# Side-chain changes in a minibinder against a tick BTB domain protein

The binder covered a largely helical surface of a BTB domain-containing protein from *Haemaphysalis longicornis*, where aromatic and aliphatic side chains lay between charged ones. All structures and binding outcomes here came from computation, and none was measured experimentally.

Target sequence: MFEHEMKEKVQGRVKITDFSFGVFRQVIEFIYTGRAPKLNQMADKVLVAAEKYDLGRLKAMCEDVLCKKLSVGTAAEMLVLADMHNADQLKANTLRFIRANAAGVTETDGWKMVETENAHLVSEAFRALVVDSVAAGK

Starting binder, 70 residues: QEEPLSIEEIEKLFEKFSSAFEFAASLKKQKDISSDEDLREYFREQFGERPFELLDEVEEQYEEEEFFNQ

Computed backbone of the complex, before any changes:
Amino acid sequence: MFEHEMKEKVQGRVKITDFSFGVFRQVIEFIYTGRAPKLNQMADKVLVAAEKYDLGRLKAMCEDVLCKKLSVGTAAEMLVLADMHNADQLKANTLRFIRANAAGVTETDGWKMVETENAHLVSEAFRALVVDSVAAGK
Amino acid sequence: QEEPLSIEEIEKLFEKFSSAFEFAASLKKQKDISSDEDLREYFREQFGERPFELLDEVEEQYEEEEFFNQ
């Protein structure tokens, strides 16, 4: 009900429901050519469409682009994005990044948002960090 | 000589493409479409080359109307 109403309330100047024209352009180009030329600019938005339309190869292409954008400042948001859209490659790479950079990542505003809205991801990251500490002979 | 598409016509066209994408995804789950090539042929059967051929025109119309209305 609540999600159905949200979809039906999309009625502005853009009637392409969940996605902008730019996103649809990448999807259509992918279907007809196998390429998505502006993916470096739009991978986070195209990932959503690729998951929705079950375009596995396009989804993997988006994950590759997003993995290359991992940083202390982006890691928390990337973890949420990957979890939300079942982007398993991106999620695994992001958790590995967070484990290696935990001190910086956990101080970001993005991570504080994860703590309040996505507690299961905190648990996943914590387990990865604890395993790493044991292996290092803390 | 075709007239340029309006923003409203563009939006309706992409609603049709969005519906077709969702339908094609359901066919993949039923394994009626098993590869990217099968998906491309499905779209060509439904729409011809039109979705791909229209991309530049739609982008030009969308950008012109946004600029003009800004």

Three binder helices surrounded a hydrophobic patch formed by the target's Phe21, Phe24, Ile28, Ile31, Tyr32 and Tyr53. At its margins, the target's Arg25, Lys38, Lys52 and Arg57 formed salt bridges. Each mutant was compared with the baseline, the best design up to that point.

## E49R/F52Y/E59I

Per the model, E49R/F52Y/E59I probably impaired recognition of the target severely. In binder helix 3, Glu49 and Phe52 had rested against target Tyr32, and Glu59 had paired with target Arg25 and Lys38. The mutant removed two negative charges and added a positive one, but had no reliable bound structure to show which change mattered. It was discarded.

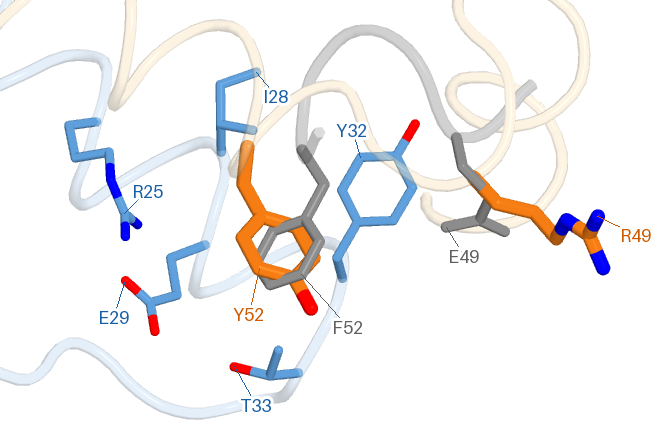
F52Y and E49R near target Arg25, Ile28, Glu29, Tyr32 and Thr33, with old side chains gray, new ones orange and target residues blue. The close-ups each come from a single predicted structure, whose polar contacts are dashed; the text counts only contacts that most of the models share.

## I7L/D36N/E59D

What I7L/D36N/E59D produced was much weaker predicted binding. Binder Ile7 had made no consistent contact, whereas Asp36, in helix 2, had formed a salt bridge with target Arg57. Asparagine removed that charge, and aspartate shortened the reach of position 59. Either could have contributed, but the complex was too uncertain to tell.

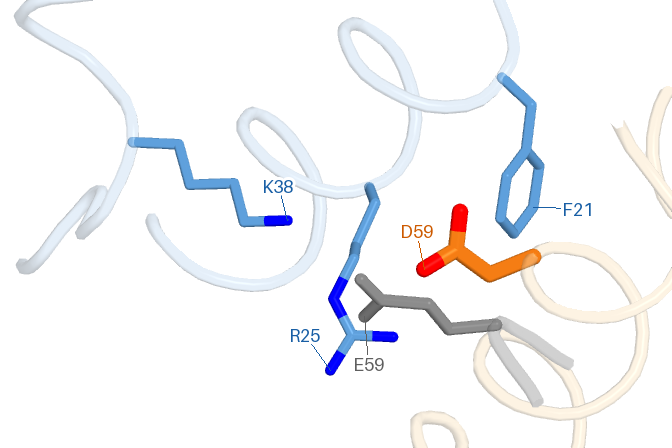
E59D beside target Phe21, Arg25 and Lys38.

## D36K

Assuming the binder acquired D36K, the complex was predicted to be far less stable. Binder Asp36 had touched target Phe30 as well as pairing with Arg57. No dependable arrangement emerged with lysine, plausibly because attraction to the arginine had become repulsion. The baseline kept Asp36.

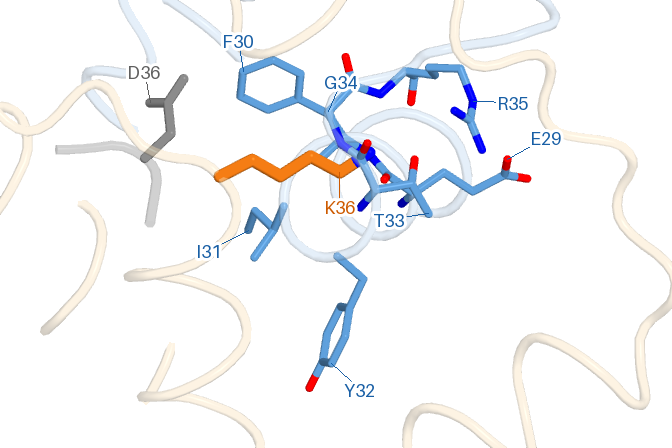
D36K, with the mutant laid onto the earlier design's pose, beside target residues Glu29 through Arg35.

## E11Y

E11Y was expected to leave affinity essentially intact. In binder helix 1, Glu11 had only grazed target Val14 and Ile16. The larger tyrosine lay against target Val10 and Ile16, yet this peripheral contact brought no evident benefit and was not retained.

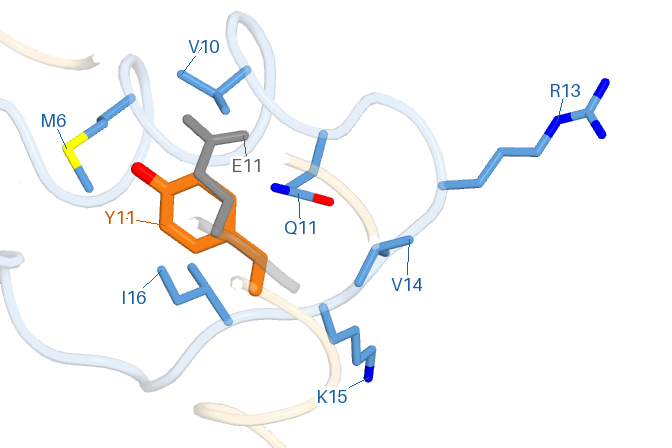
E11Y near target Met6, Val10, Val14 and Ile16.

## F21H/L39M/L55F

The model suggested that F21H/L39M/L55F greatly impaired recognition, and it could not place the mutant reliably. Binder Phe21 had contacted target Phe24, Val27, Ile31 and Tyr53, while binder Leu39 had met Ile31. Binder Leu55 had nestled among target Phe21, Arg25, Ile28 and Glu29. Polar histidine or bulky phenylalanine may have fitted this hydrophobic core poorly, though no change was isolated.

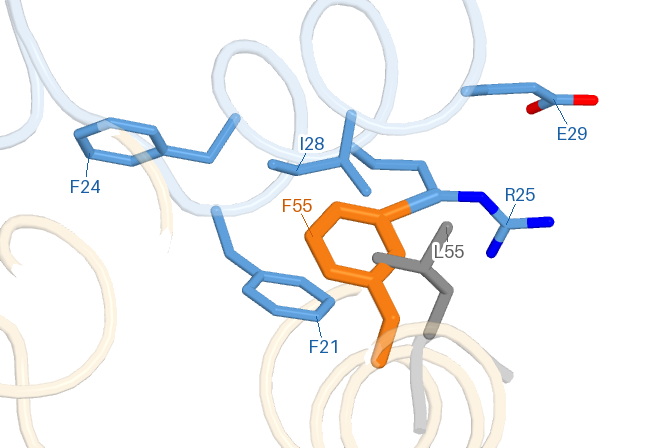
L55F among target Phe21, Phe24, Arg25, Ile28 and Glu29.

## A25K/V58M/E59Q

A25K/V58M/E59Q produced about the same predicted binding. Binder Ala25 had touched target Tyr53, and lysine additionally reached the backbone of target Lys52 with a hydrogen bond. The binder's Met58 and Gln59 both stayed against target Phe21, but the salt bridges of position 59 disappeared. Gains and losses may have cancelled, and the baseline stood.

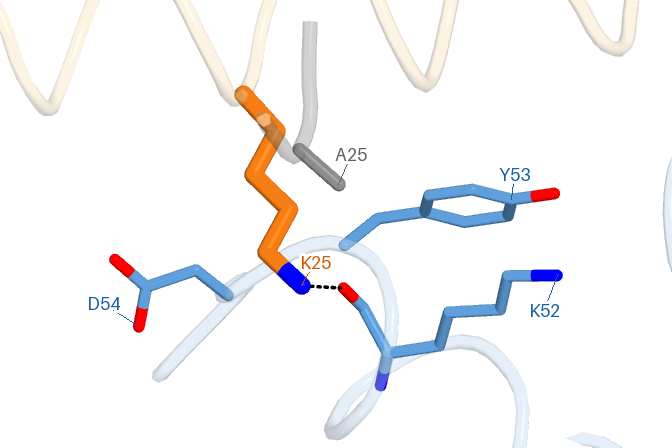
A25K beside target Lys52, Tyr53 and Asp54.

## R40N/E49A/E59D

With R40N/E49A/E59D, the modelled complex was much less stable and lacked a trustworthy structure. Binder Arg40 and Glu49 had both lain against target Tyr32, so shortening them may have uncovered its ring. E59D had now appeared in two poor mutants, but never alone, so its share remained unknown.

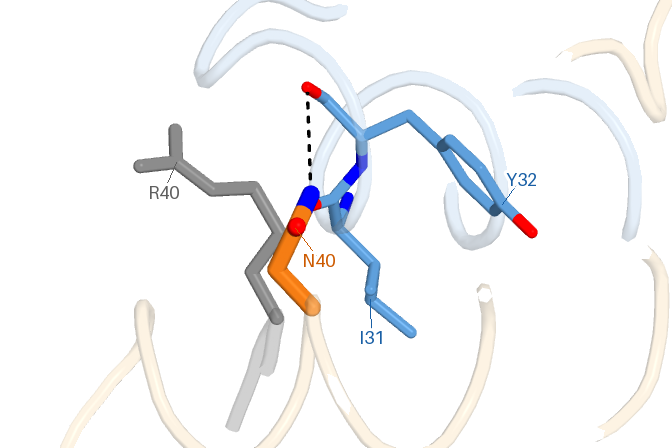
R40N near target Ile31 and Tyr32.

## E49I

E49I was expected to lower affinity. Isoleucine only brushed target Tyr32, against which binder Glu49 had rested. Binder Leu55 also lost its backbone hydrogen bond to target Arg25 and its contact with Glu29, despite small gains elsewhere. A more hydrophobic side chain was thus no advantage here.

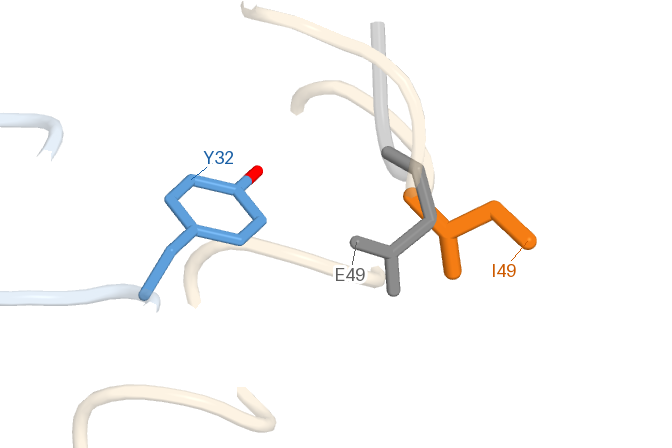
E49I beside target Tyr32.

## E49Q

According to the model, E49Q probably impaired recognition. Glutamine preserved the contact with target Tyr32, so the contacts did not explain the decline. Because glutamine resembles glutamate in size, the result suggested a role for the negative charge, consistent with the other replacements at binder position 49.

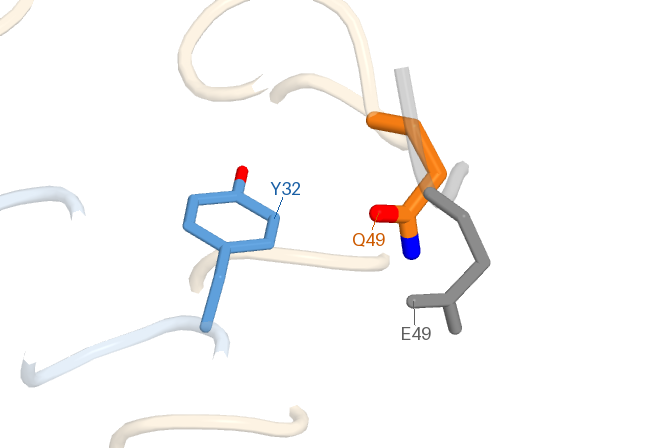
E49Q beside target Tyr32.

## E59R

The predicted result of E59R was weaker binding. Arginine still touched target Phe21 but could not pair with target Arg25 and Lys38, and binder Glu49 and Phe52 lost contact with target Tyr32. Since neutral glutamine had been tolerated alongside other changes, repulsion may have added to the cost of the missing salt bridges. The starting design remained the baseline.

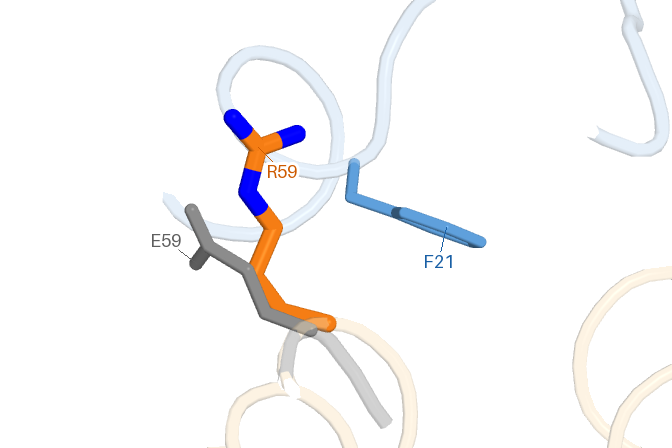
E59R beside target Phe21, with the old binder laid onto the new pose.

## F43M

Once the binder acquired F43M, the complex was predicted to be more stable. Methionine, in helix 2, touched target Ile31 and Tyr32 just as phenylalanine had. Elsewhere, binder Glu59 lay closer against target Arg25, while binder Phe17 lost contact with target Ile28. These shifts offered no clear explanation, although a flexible chain may have fitted better than a rigid ring. This mutant became the baseline.

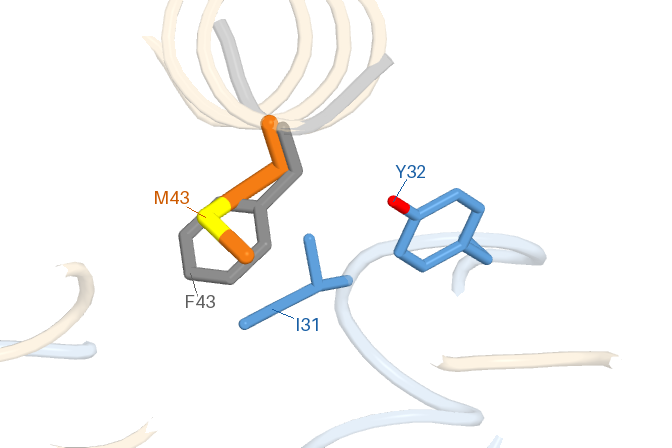
F43M against target Ile31 and Tyr32.

## S18I/F47L/F67I

S18I/F47L/F67I was expected to reduce affinity. Binder Ser18 had hydrogen-bonded to target Tyr53. Isoleucine touched target Thr17 and Phe24 but had no hydroxyl for that bond, and binder Phe21 and Glu22 also lost contacts. Binder positions 47 and 67 had little or no contact before or after, making S18I the likeliest, though unproven, cause. The changes were dropped.

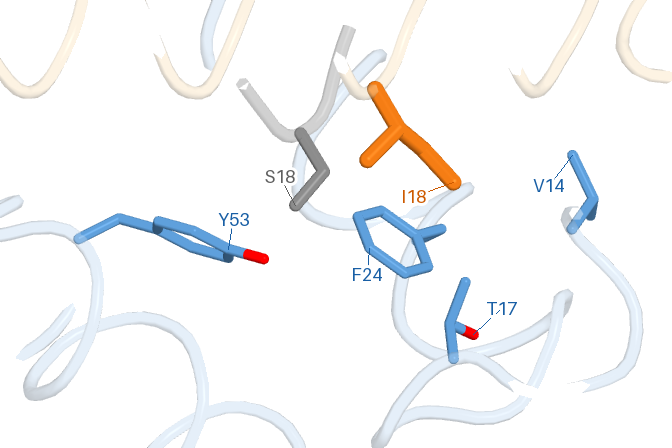
S18I among target Val14, Thr17, Phe24 and Tyr53.

## E11N/F21L/A25K

Per the model, E11N/F21L/A25K probably enhanced recognition. All three changes lay in binder helix 1. Asn11 touched target Met6, whereas glutamate had skimmed Ile16. Lys25 again hydrogen-bonded to the backbone of target Lys52 and lay along Tyr53 and Asp54.

Binder Leu21 kept target Ile31 and Tyr53 but gave up Phe24, Val27 and Ile28. Meanwhile, binder Phe17 gained contacts with target Phe24, Ile28 and Ile31, suggesting that the smaller leucine made room for its neighbor. No single change could be credited, and all three joined F43M in the baseline.

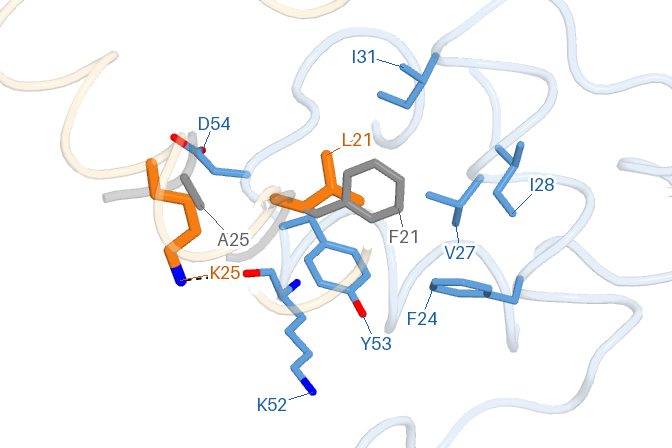
F21L and A25K near target Phe24, Val27, Ile28, Ile31, Lys52, Tyr53 and Asp54.

## L39Y/E66R/N69V

L39Y/E66R/N69V gave far weaker predicted binding, with no credible placement on the target. Binder Leu39 had contacted target Ile31, whereas loop residues Glu66 and Asn69 had hardly engaged the target. Crowding by tyrosine was therefore a reasonable suspicion, but the loop changes could not be excluded.

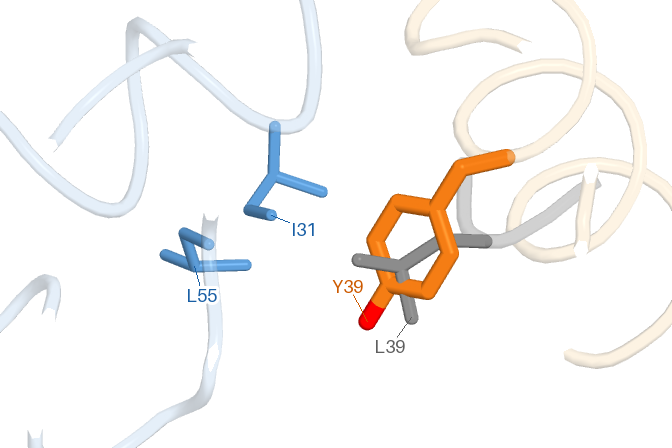
L39Y, with the mutant laid onto the earlier design's pose, near target Ile31 and Leu55.

## V58Y

With V58Y, the complex was computed to be about as stable as before. Tyrosine contacted target Phe21 just as binder Val58 had. This position in helix 3 apparently accommodated a larger side chain without benefiting from it, and valine stayed.

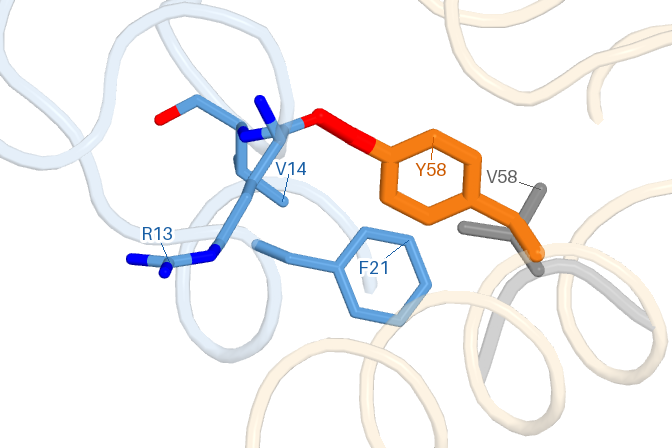
V58Y near target Arg13, Val14 and Phe21.

## L21F/R44Y/L55M

L21F/R44Y/L55M was expected to lower affinity sharply. Restored binder Phe21 regained its broad contacts, but binder Phe17 lost target Ile31 and Tyr32, and binder Phe14 lost target Ile28. Binder Tyr44 touched target Tyr32 as arginine had, while binder Met55 lacked leucine's contact with target Glu29. The rings in helix 1 may have competed for space, but phenylalanine had been tolerated earlier and the cause remained unresolved. The mutant was set aside.

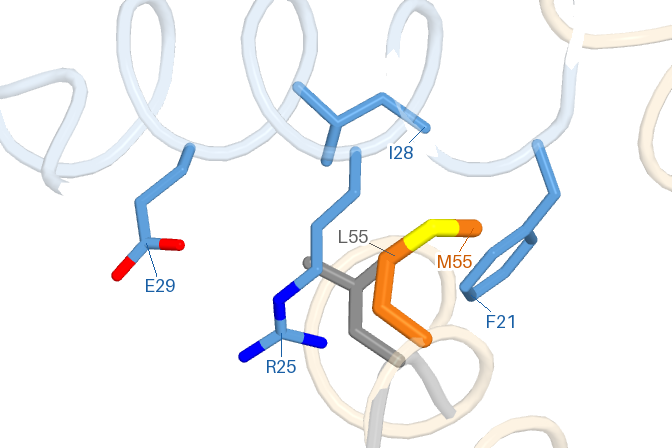
L55M among target Phe21, Arg25, Ile28 and Glu29.

## The resulting binder

The best design carried E11N/F21L/A25K/F43M. It was predicted to bind far better than the starting design, with a confidently modelled interface.

Final binder: QEEPLSIEEINKLFEKFSSALEFAKSLKKQKDISSDEDLREYMREQFGERPFELLDEVEEQYEEEEFFNQ

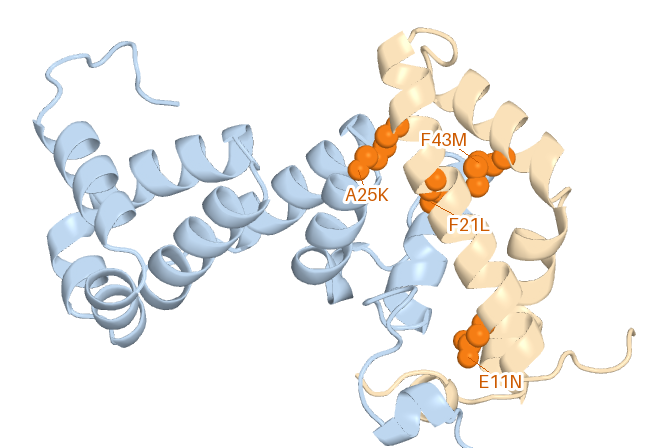
The whole final complex, with the target pale blue, the binder pale orange and side chains that differ from the start as orange spheres.

## What the target wanted from a binder

The predictions favored hydrophobic side chains that fitted together over the target's Phe21, Phe24, Ile28, Ile31 and Tyr32. The binder supplied aromatic Phe14, Phe17 and Phe52, aliphatic Leu21, Leu39 and Leu55, Pro51 and flexible Met43. Only methionine's advantage was shown by a single change.

Around this core, the favored design placed binder Asp36 against target Arg57, Glu22 against target Lys52, and Asp56 and Glu59 against target Arg25. Binder Glu49 was preferred beside target Tyr32. Binder Ser18 hydrogen-bonded to target Tyr53, while binder Lys25 and Lys28 reached the target backbone at Lys52 and Asp54.

The predictions argued most directly against lysine at binder position 36, arginine at 59, and isoleucine or glutamine at 49. Combined changes also cautioned against aromatic rings at 39 or 55 and against losing the hydroxyl at 18. Tyrosine at 11 or 58 offered no predicted gain.